The target was the bacteriocin resistance YdeI/OmpD-like protein.

Target sequence, possibly a single domain of the protein: MPSKNISEGVVHRLPNDLRKTLLADENTLELWENITPLARNEWICWVEDAKREDTRLKRINRVSSDLKAGKRRPCCWPGCPHRKK

Starting antibody Fv, numbered sequentially along each chain: VH: DVQLQESGPSLVKPSQTLSLTCSVTGDSGTLRAWSWIRKFPGNRLEYMGYVTFFRKTNYNPSLKSRISITRDTSKNQYYLDLNSVTTEDTATYYCANRRGEYWGQGTLVTVSA VL: DIVLTQSPATLSVTPGNSVSLSCRASQSVDDELHWYQQKSHESPRLLIKAASERLSGIPSRFSGSGSGTDFTLSINSVETEDFGMYFCQQVLYLPLTFGGGTKLEIK

The predicted pose of the binder on its target:
């Protein structure tokens, strides 16, 4: 029941590696907190859809750079199999 | 070199509002959230809350509606208001960035009649 | 609220010896546990974040370990400048909470 310090997705929990990247930079962290829960869910799902670790790491870094560039959702729409919740 | 400095009264009477200011210098725009923490006599620390660049706030439920944390970007200042204080609010008050990397020196506030 | 229990409350040590400080959480906080040092008349200083990540400028004699509910701050070969209070803080759940502290003092 306790709320998490860093916001998660609608159905996706925030994985540890993405959480650490968000925490590494206050600008990225506060941008993450300022998007909608559905948008956070899409970013998390996109990161976790990666099959290879190197692709996952690239996507995690892209979350930070894309948020700073003003993007609210991942460019690759909709790979999320959980769109219906 | 980021520096934070608390200022405000050192003595407040019960039932009054405690108002403190945190002044920030040396930040080239890297900080995005600012918090207040207090240390009671006996070395107990309490995280009071924070305000973000987007004016989102998060407050410790133990403070209920007594707390307000606000910012004035034009002055690089962040404020704590704590309403209806009692002697139990006597503590050293610190401002810090949300991630805890930079802290002010702290200011002792005594609440007594 | 997540309760952090630090032990011992006071730890007396001769400089040059090594010590370990304990922090136990009332429920798992994953690795989201920070360690602060606070010397007399100073503000808290963040030493370790995320259980084990030492901040830049912190001497290598400080190290952190643990995850879940049990965490340890180790100080290898304590120096006279290390005496003071040490606090753990969990940052996974709101409200953020601190432990009650361990006082490290000269034996």
């Amino acid at each position: 029941m306790p709320s998490k310090n860093i916001s998660e997705g609608v159905v996706h929990r925030l994985p540890n590696d993405l959480r650490k990247t968000l925490l590494a930079d206050e600008n990225t962290l506060e941008l993450w907190e300022n998007i909608t829960p559905l948008a956070r869910n899409e970013w998390i799902c996109w990161v976790e859809d990666a099959k290879r670790e190197d692709t996952r790491l690239k996507r995690i870094n892209r979350v930070s750079s894309d948020l700073k560039a003003g993007k609210r959702r991942p460019c690759c729409w909709p790979g999320c199999p959980h769109r219906k919740k | 070199d980021v520096q934070l400095q608390e200022s405000g009264p050192s003595l407040v009477k019960p039932s009054q509002t405690l108002s403190l200011t945190c002044s920030v210098t040396g930040d080239s725009g890297t900080l995005r959230a600012w918090s207040w923490i207090r240390k009671f006599p006996g070395n107990r620390l309490e995280y009071m809350g924070y305000v973000t660049f987007f004016r989102k706030t998060n407050y410790n439920p133990s403070l209920k509606s007594r707390i307000s944390i606000t910012r004035d970007t034009s002055k690089n200042q962040y404020y704590l208001d704590l309403n209806s204080v009692t002697t139990e609010d006597t503590a050293t008050y610190y401002c810090a960035n949300r991630r805890g990397e930079y802290w002010g020196q702290g200011t002792l506030v005594t609440v007594s009649a | 609220d997540i309760v952090l229990t630090q032990s011992p409350a006071t730890l007396s040590v001769t400089p040059g010896n090594s010590v370990s400080l304990s922090c136990r959480a009332s429920q798992s906080v994953d690795d989201e546990l920070h360690w602060y040092q606070q010397k007399s008349h100073e503000s808290p200083r963040l030493l370790i974040k995320a259980a084990s990540e030492r901040l830049s400028g912190i001497p290598s004699r400080f190290s952190g370990s643990g995850s879940g509910t049990d965490f340890t701050l180790s100080i290898n070969s304590v120096e006279t400048e290390d005496f003071g209070m040490y606090f753990c803080q969990q940052v996974l759940y709101l409200p953020l909470t601190f432990g009650g502290g361990t006082k490290l003092e000269i034996k």

All structures and binding effects here were model predictions, and experiments might show something different.

## Round 1: heavy L31S

Heavy L31, in CDR-H1, only grazed target E26. On a first look, replacing it with serine seemed neutral for predicted binding, and the starting antibody remained the working design.

The serine lay against target N27 and hydrogen-bonded to it through both side chain and backbone, while the backbone of heavy F53 gained a hydrogen bond to target E30. However, heavy R32 and A33 stopped packing against E30, and heavy N97 lost its hydrogen bond to target E26. The gains and losses may have cancelled.

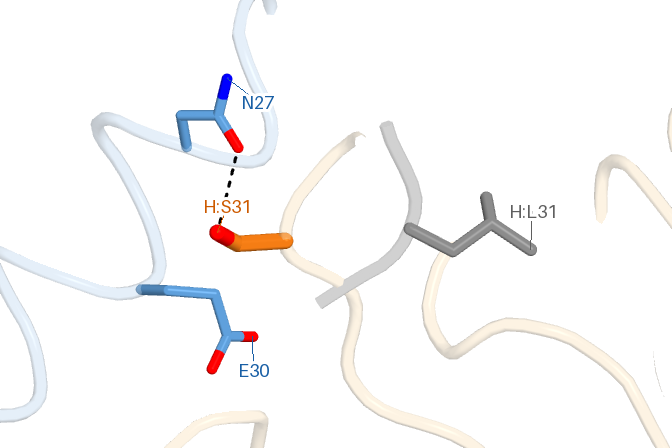
Heavy L31S beside target N27 and E30, with the old binder laid onto the new pose, the old side chain in gray, the new one in orange and target residues in blue. Only one of the repeated predictions is pictured each time, with dashes for its possible hydrogen bonds; the discussion ignores those that don't recur across predictions.

## Round 2: heavy R99L

Heavy R99, in CDR-H3, formed a salt bridge with target E26, rested against D25 and E26, and hydrogen-bonded to the backbone of target L23 and A24. The model suggested that a leucine here enhanced recognition of the target, and R99L entered the working design.

The leucine packed against target L23 and E26, and its backbone hydrogen-bonded to E26. Arginine pays a price to shed water and immobilize its long side chain, so a compact nonpolar residue may have suited this patch better, even without the salt bridge.

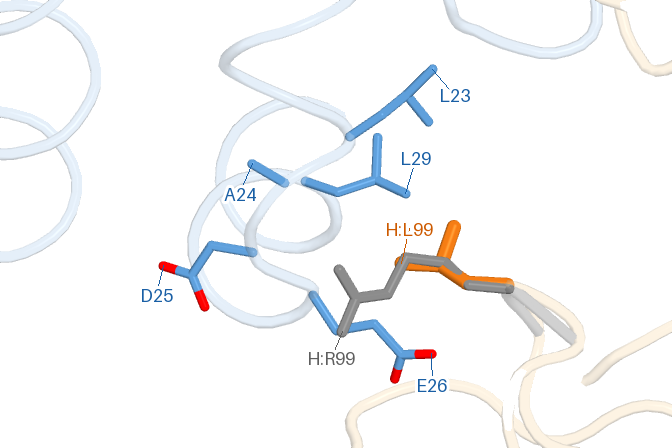
Heavy R99L with target L23, A24, D25, E26 and L29.

## Round 3: light L96Y

Light L96, in CDR-L3, packed against N5, in a loop near the target's N-terminus. When tyrosine was introduced here, predicted binding declined sharply, and the leucine was kept.

The tyrosine still touched target N5, but heavy R98 lost its hydrogen bonds to that residue's side chain and backbone. Heavy L99 also shifted from target L23 to D25, and heavy N97 gained contact with target E26. The ring was probably too bulky for a site where the heavy and light chains converged on N5.

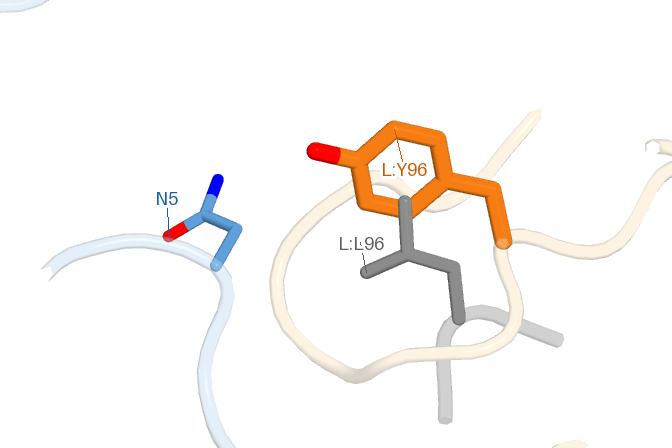
Light L96Y with target N5.

## Round 4: heavy L31S

Heavy L31 still made only glancing contact with target E26, but the working design now carried heavy L99. When serine was introduced into this background, predicted binding was improved, and the substitution was carried forward.

The serine again hydrogen-bonded to target N27, and it also packed against E30. The backbones of heavy A33 and F53 gained hydrogen bonds to E30. Heavy R32 gave up its contacts with N27 and its backbone bond to target E26, forming a salt bridge with E26 instead. The earlier removal of heavy R99 may have freed E26 for this pairing, which would explain why the same substitution fared differently in round 1.

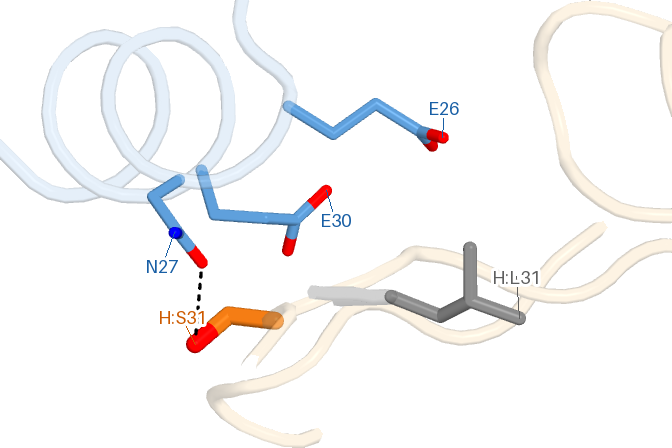
Heavy L31S with target E26, N27 and E30.

## Round 5: heavy A33H and F53H

Heavy A33 in CDR-H1 and heavy F53 in CDR-H2 each made a backbone hydrogen bond to target E30, and F53 also packed against it. The main point about changing both to histidine was that it greatly weakened the predicted interaction. The pair was discarded.

Heavy H33 contacted target E26, L29 and E30, with hydrogen bonds to the glutamates, while heavy H53 kept only its backbone bond. Some contacts appeared elsewhere, but heavy S31 lost its backbone bond to target N27 and its packing on E30, and heavy N97 lost its bond to E26. A ring in place of the small alanine may have displaced its neighbours, though neither substitution was tested alone.

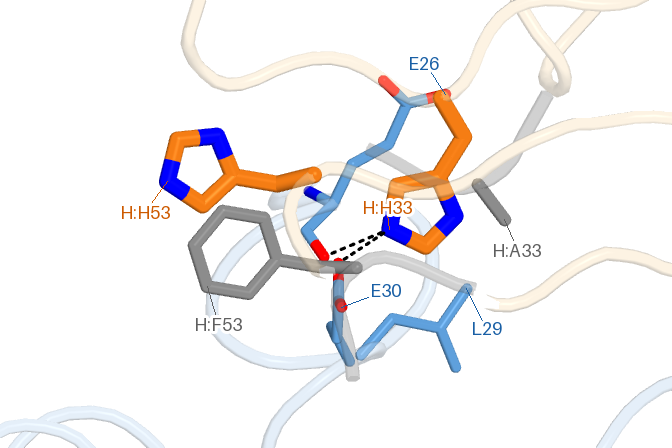
Heavy A33H and F53H with target E26, L29 and E30.

## Round 6: light L96F

Light L96, still resting against target N5, was next changed to phenylalanine. Given this substitution, the model expected greatly diminished binding, so the leucine stayed.

The ring maintained contact with N5, and the only loss was the packing of light L94 against target K4, which seemed too little to explain the result. Because phenylalanine and tyrosine both fared badly, the size or flat shape of the ring was a likelier problem than the tyrosine hydroxyl.

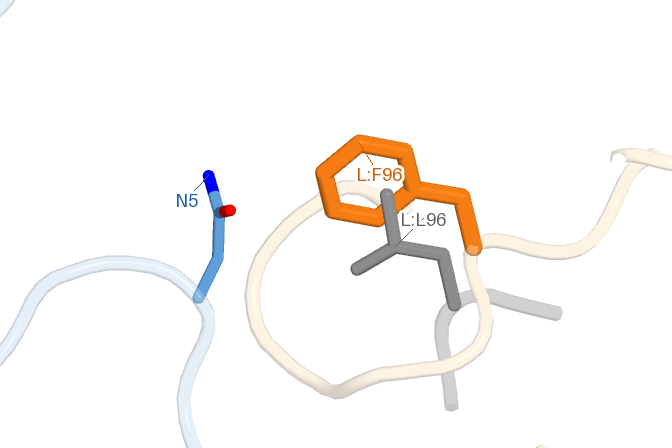
Light L96F with target N5.

## Round 7: heavy S31Q and light E32Y

Heavy S31 hydrogen-bonded to target N27 and touched E30, while light E32, in CDR-L1, lay against target R19 in a salt bridge. At a glance, glutamine at the first site with tyrosine at the second seemed to hurt predicted binding, and neither was retained.

The glutamine packed against N27 and E30 and kept the backbone bond to N27, but lost the side-chain bond. The tyrosine packed against R19 and offered a neutral hydrogen bond in place of the charge pair. Either change could have accounted for the decline.

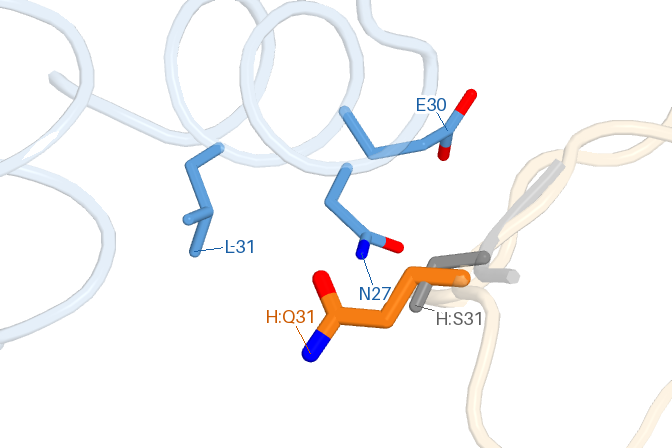
Heavy S31Q with target N27, E30 and L31.

## Round 8: heavy R98N

Heavy R98, in CDR-H3, hydrogen-bonded to both the side chain and the backbone of target N5. The model suggested that asparagine here severely hindered recognition, and the working design was unchanged.

The variant could not be placed reliably on the target, so its contacts were unknown. Asparagine can donate hydrogen bonds, but it was probably too short to reach N5. It also removed a positive charge near the target's acidic helix face.

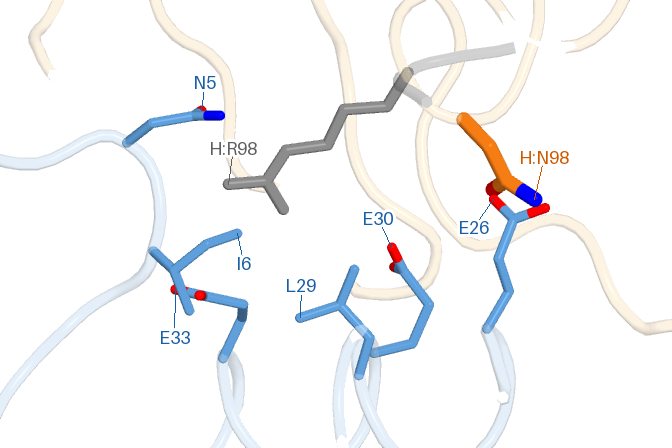
Heavy R98N, laid onto the earlier design's pose, with target N5, I6, E26, L29, E30 and E33.

## Round 9: heavy K56T

Heavy K56, in CDR-H2, only brushed target E33 and N34. When threonine took its place, predicted binding declined, and the lysine was kept.

The threonine made no consistent contact with the target. Losing so faint a contact explained little, but the lysine may have contributed a longer-range attraction to E33 and the nearby glutamates.

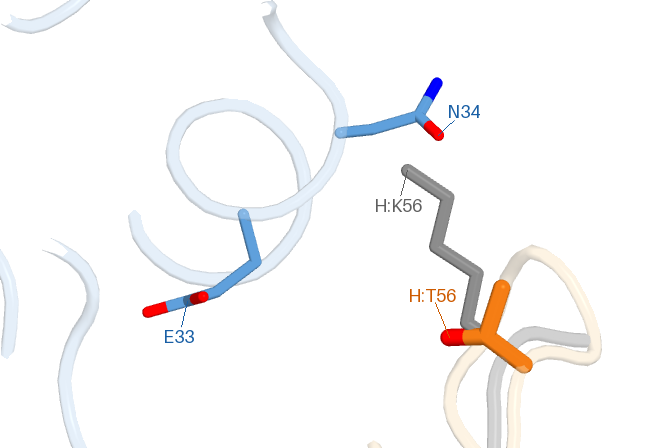
Heavy K56T with target E33 and N34.

## Round 10: heavy T52K and light E32K

Heavy T52, in CDR-H2, made marginal contact with target E30, and light E32 held its salt bridge with target R19. When lysine was introduced at both positions, predicted binding was greatly weakened, and the pair was set aside.

No dependable model of the complex emerged. Reversing the charge of light E32 would be expected to repel R19, and a long lysine at heavy 52 might have crowded the backbone bonds around E30. Their separate effects could not be resolved.

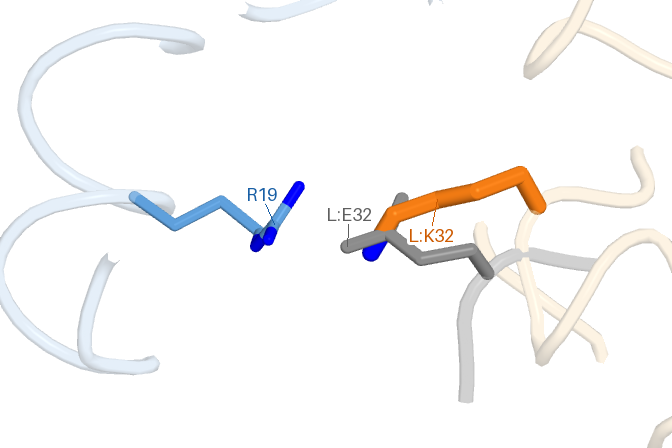
Light E32K with target R19.

## Round 11: heavy F53R

Heavy F53 packed against target E30 and hydrogen-bonded to it through the backbone. What mattered about arginine at this position was that it weakened the predicted interaction, so phenylalanine remained.

The arginine preserved those contacts and added a hydrogen bond to target N27, while heavy R98 gained a salt bridge with E30. Yet heavy S31 lost its backbone bond to N27 and its contact with E30, and the backbone bond of heavy A33 moved from E30 to target E26. As with the histidine pair in round 5, new polar contacts apparently did not compensate for an unsettled CDR-H1.

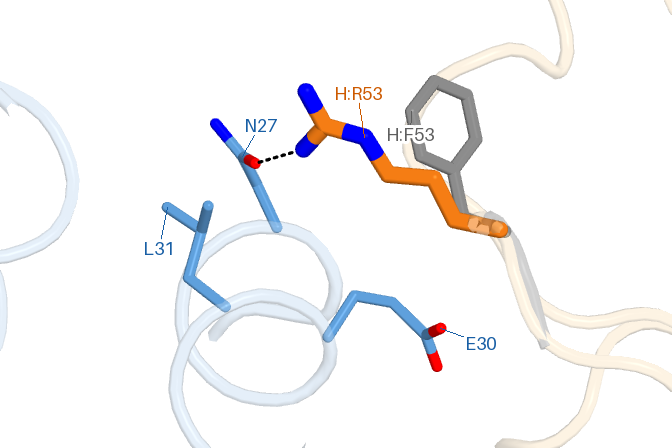
Heavy F53R with target N27, E30 and L31.

## Round 12: heavy K56I and N97D

Heavy K56 lay just within reach of target E33 and N34, and heavy N97, in CDR-H3, hydrogen-bonded to target E26. Given isoleucine and aspartate at these respective positions, the model expected much poorer binding. Neither was carried forward.

The variant's placement was too uncertain for contacts to be read. Aspartate would have put a negative charge beside E26, already close to heavy E101, while isoleucine removed the positive charge whose loss had accompanied the decline in round 9. Both changes plausibly made the heavy chain a poorer match for an acidic surface.

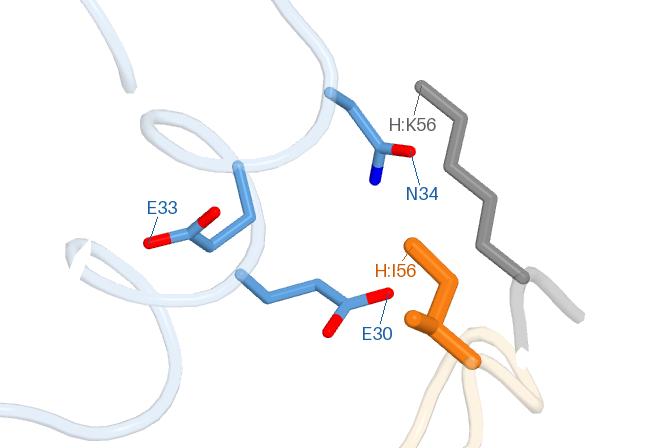
Heavy K56I with target E30, E33 and N34.

## Round 13: heavy T52S and light L92W

Heavy T52 scarcely contacted target E30. Light L92, in CDR-L3, packed against target K4 and shared a backbone-to-backbone hydrogen bond with N5. In brief, serine at heavy 52 with tryptophan at light 92 seemed to help predicted binding, and both joined the working design.

The serine remained marginal to E30. The tryptophan kept the leucine's contacts and also reached target R19, spanning the N-terminal loop and a helix. An indole ring offers a broad, electron-rich face that suits lysine and arginine side chains. That made it the likelier contributor, although no variant separated it from the serine.

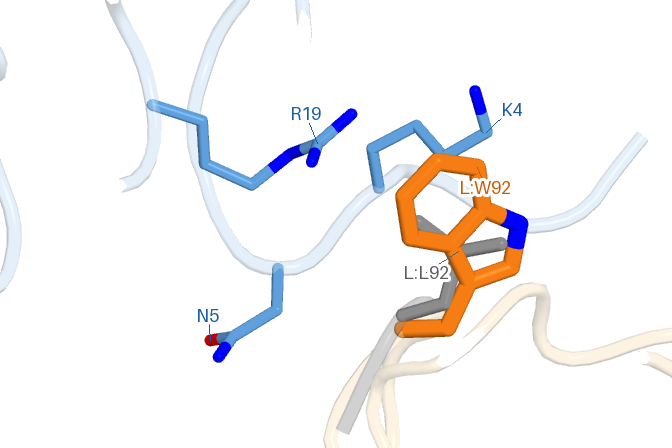
Light L92W with target K4, N5 and R19.

## Round 14: light A50K

Light A50, in CDR-L2, lightly touched target K20. The model suggested that lysine here hindered recognition, and the alanine was retained.

The lysine only skimmed target R19 and L23, and light D31 lost its salt bridge with K20. An added positive charge beside R19 and K20 probably disturbed the pairing of this basic patch with the acidic light chain.

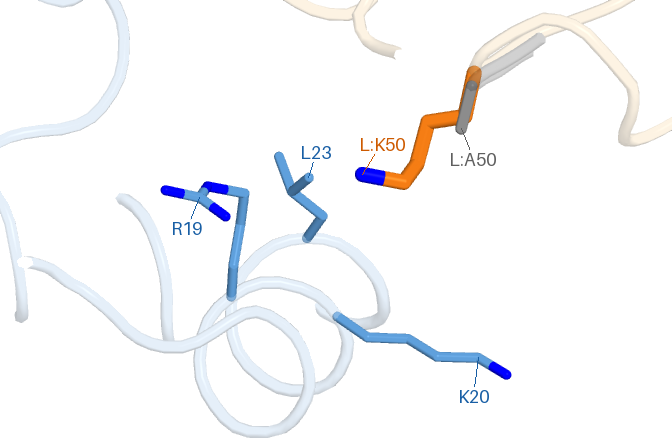
Light A50K with target R19, K20 and L23.

## Round 15: light Y93E

Light Y93, in CDR-L3, packed against target P2 and K4. When glutamate replaced it, predicted binding fell steeply, and the tyrosine stayed.

The glutamate kept contact with K4 and formed a salt bridge with it, but no longer touched P2. Heavy R98 also lost its bond to the side chain of target N5, and light W92 lost contact with target R19. Aromatic rings pack well against proline, and the tyrosine may have steadied the target's N-terminal loop in a way that a charge pair could not.

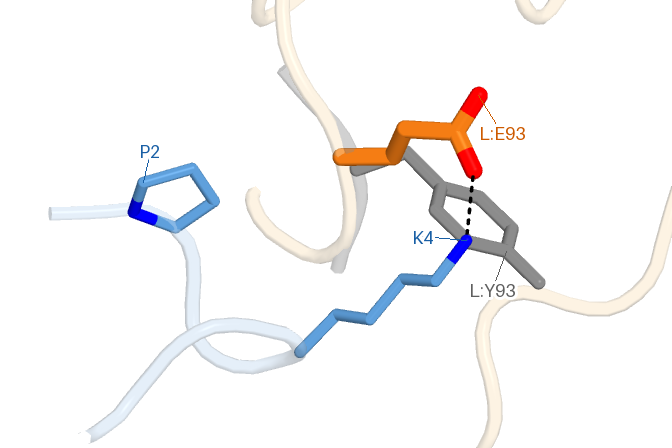
Light Y93E with target P2 and K4, the old binder laid onto the new pose.

## Round 16: heavy R98N

Heavy R98 still hydrogen-bonded to the side chain and backbone of target N5, now in a design containing heavy S52 and light W92. When asparagine was introduced again, predicted binding was severely weakened, and the arginine was kept.

As in round 8, the model found no trustworthy placement. The intervening substitutions had apparently not reduced the need for arginine's reach or charge.

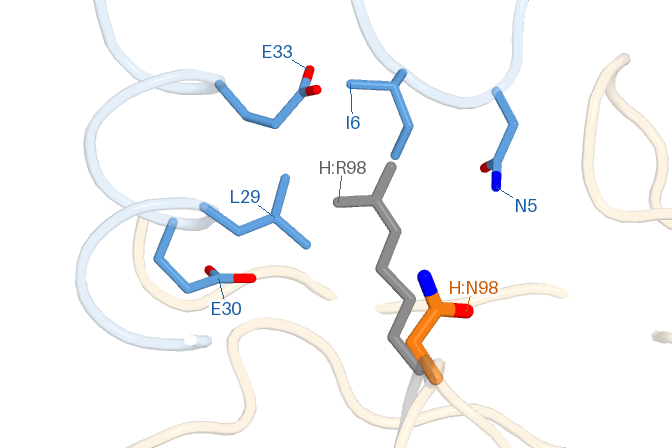
Heavy R98N, laid onto the earlier design's pose, with target N5, I6, L29, E30 and E33.

## The resulting design and the target's preferences

The best design overall came from round 13 and carried heavy L31S, T52S and R99L with light L92W. It was predicted to bind far better than the starting antibody, with a confidently modelled interface.

Its sequence: VH: DVQLQESGPSLVKPSQTLSLTCSVTGDSGTSRAWSWIRKFPGNRLEYMGYVSFFRKTNYNPSLKSRISITRDTSKNQYYLDLNSVTTEDTATYYCANRLGEYWGQGTLVTVSA VL: DIVLTQSPATLSVTPGNSVSLSCRASQSVDDELHWYQQKSHESPRLLIKAASERLSGIPSRFSGSGSGTDFTLSINSVETEDFGMYFCQQVWYLPLTFGGGTKLEIK

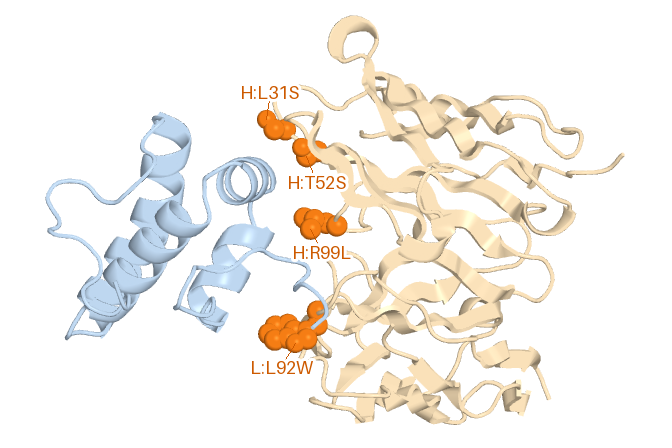
The whole final complex, with the target in pale blue, the binder in pale orange and side chains that differ from the start as orange spheres.

At the target's N-terminal loop, the predictions favored arginine at heavy 98 to bond with N5, leucine at light 96 beside it, and tyrosine at light 93 against P2 and K4. The backbone of light V91, W92 and L94 bonded to this loop as well. Tryptophan at light 92, tested only alongside serine at heavy 52, extended the contact to target R19.

Along the target's E26, N27 and E30, the predictions favored leucine at heavy 99 and, with that in place, serine at heavy 31. The retained heavy R32 and N97 engaged E26, A33 and F53 bonded to E30, and F54 covered target E30, L31 and N34. Lysine was preferred at heavy 56, near target E33. The basic target residues R19 and K20 were matched by acidic light D31, E32 and E53.

The predictions disfavored aromatic rings at light 96, shortening heavy R98, trading the ring of heavy F53 or light Y93 for a charge, and adding positive charge near target R19 and K20. Less certainly, since the evidence came from paired substitutions, they argued against bulk at heavy 33 or 52 and an acid at heavy 97. A new hydrogen bond or salt bridge tended not to pay when it disrupted the contacts around it.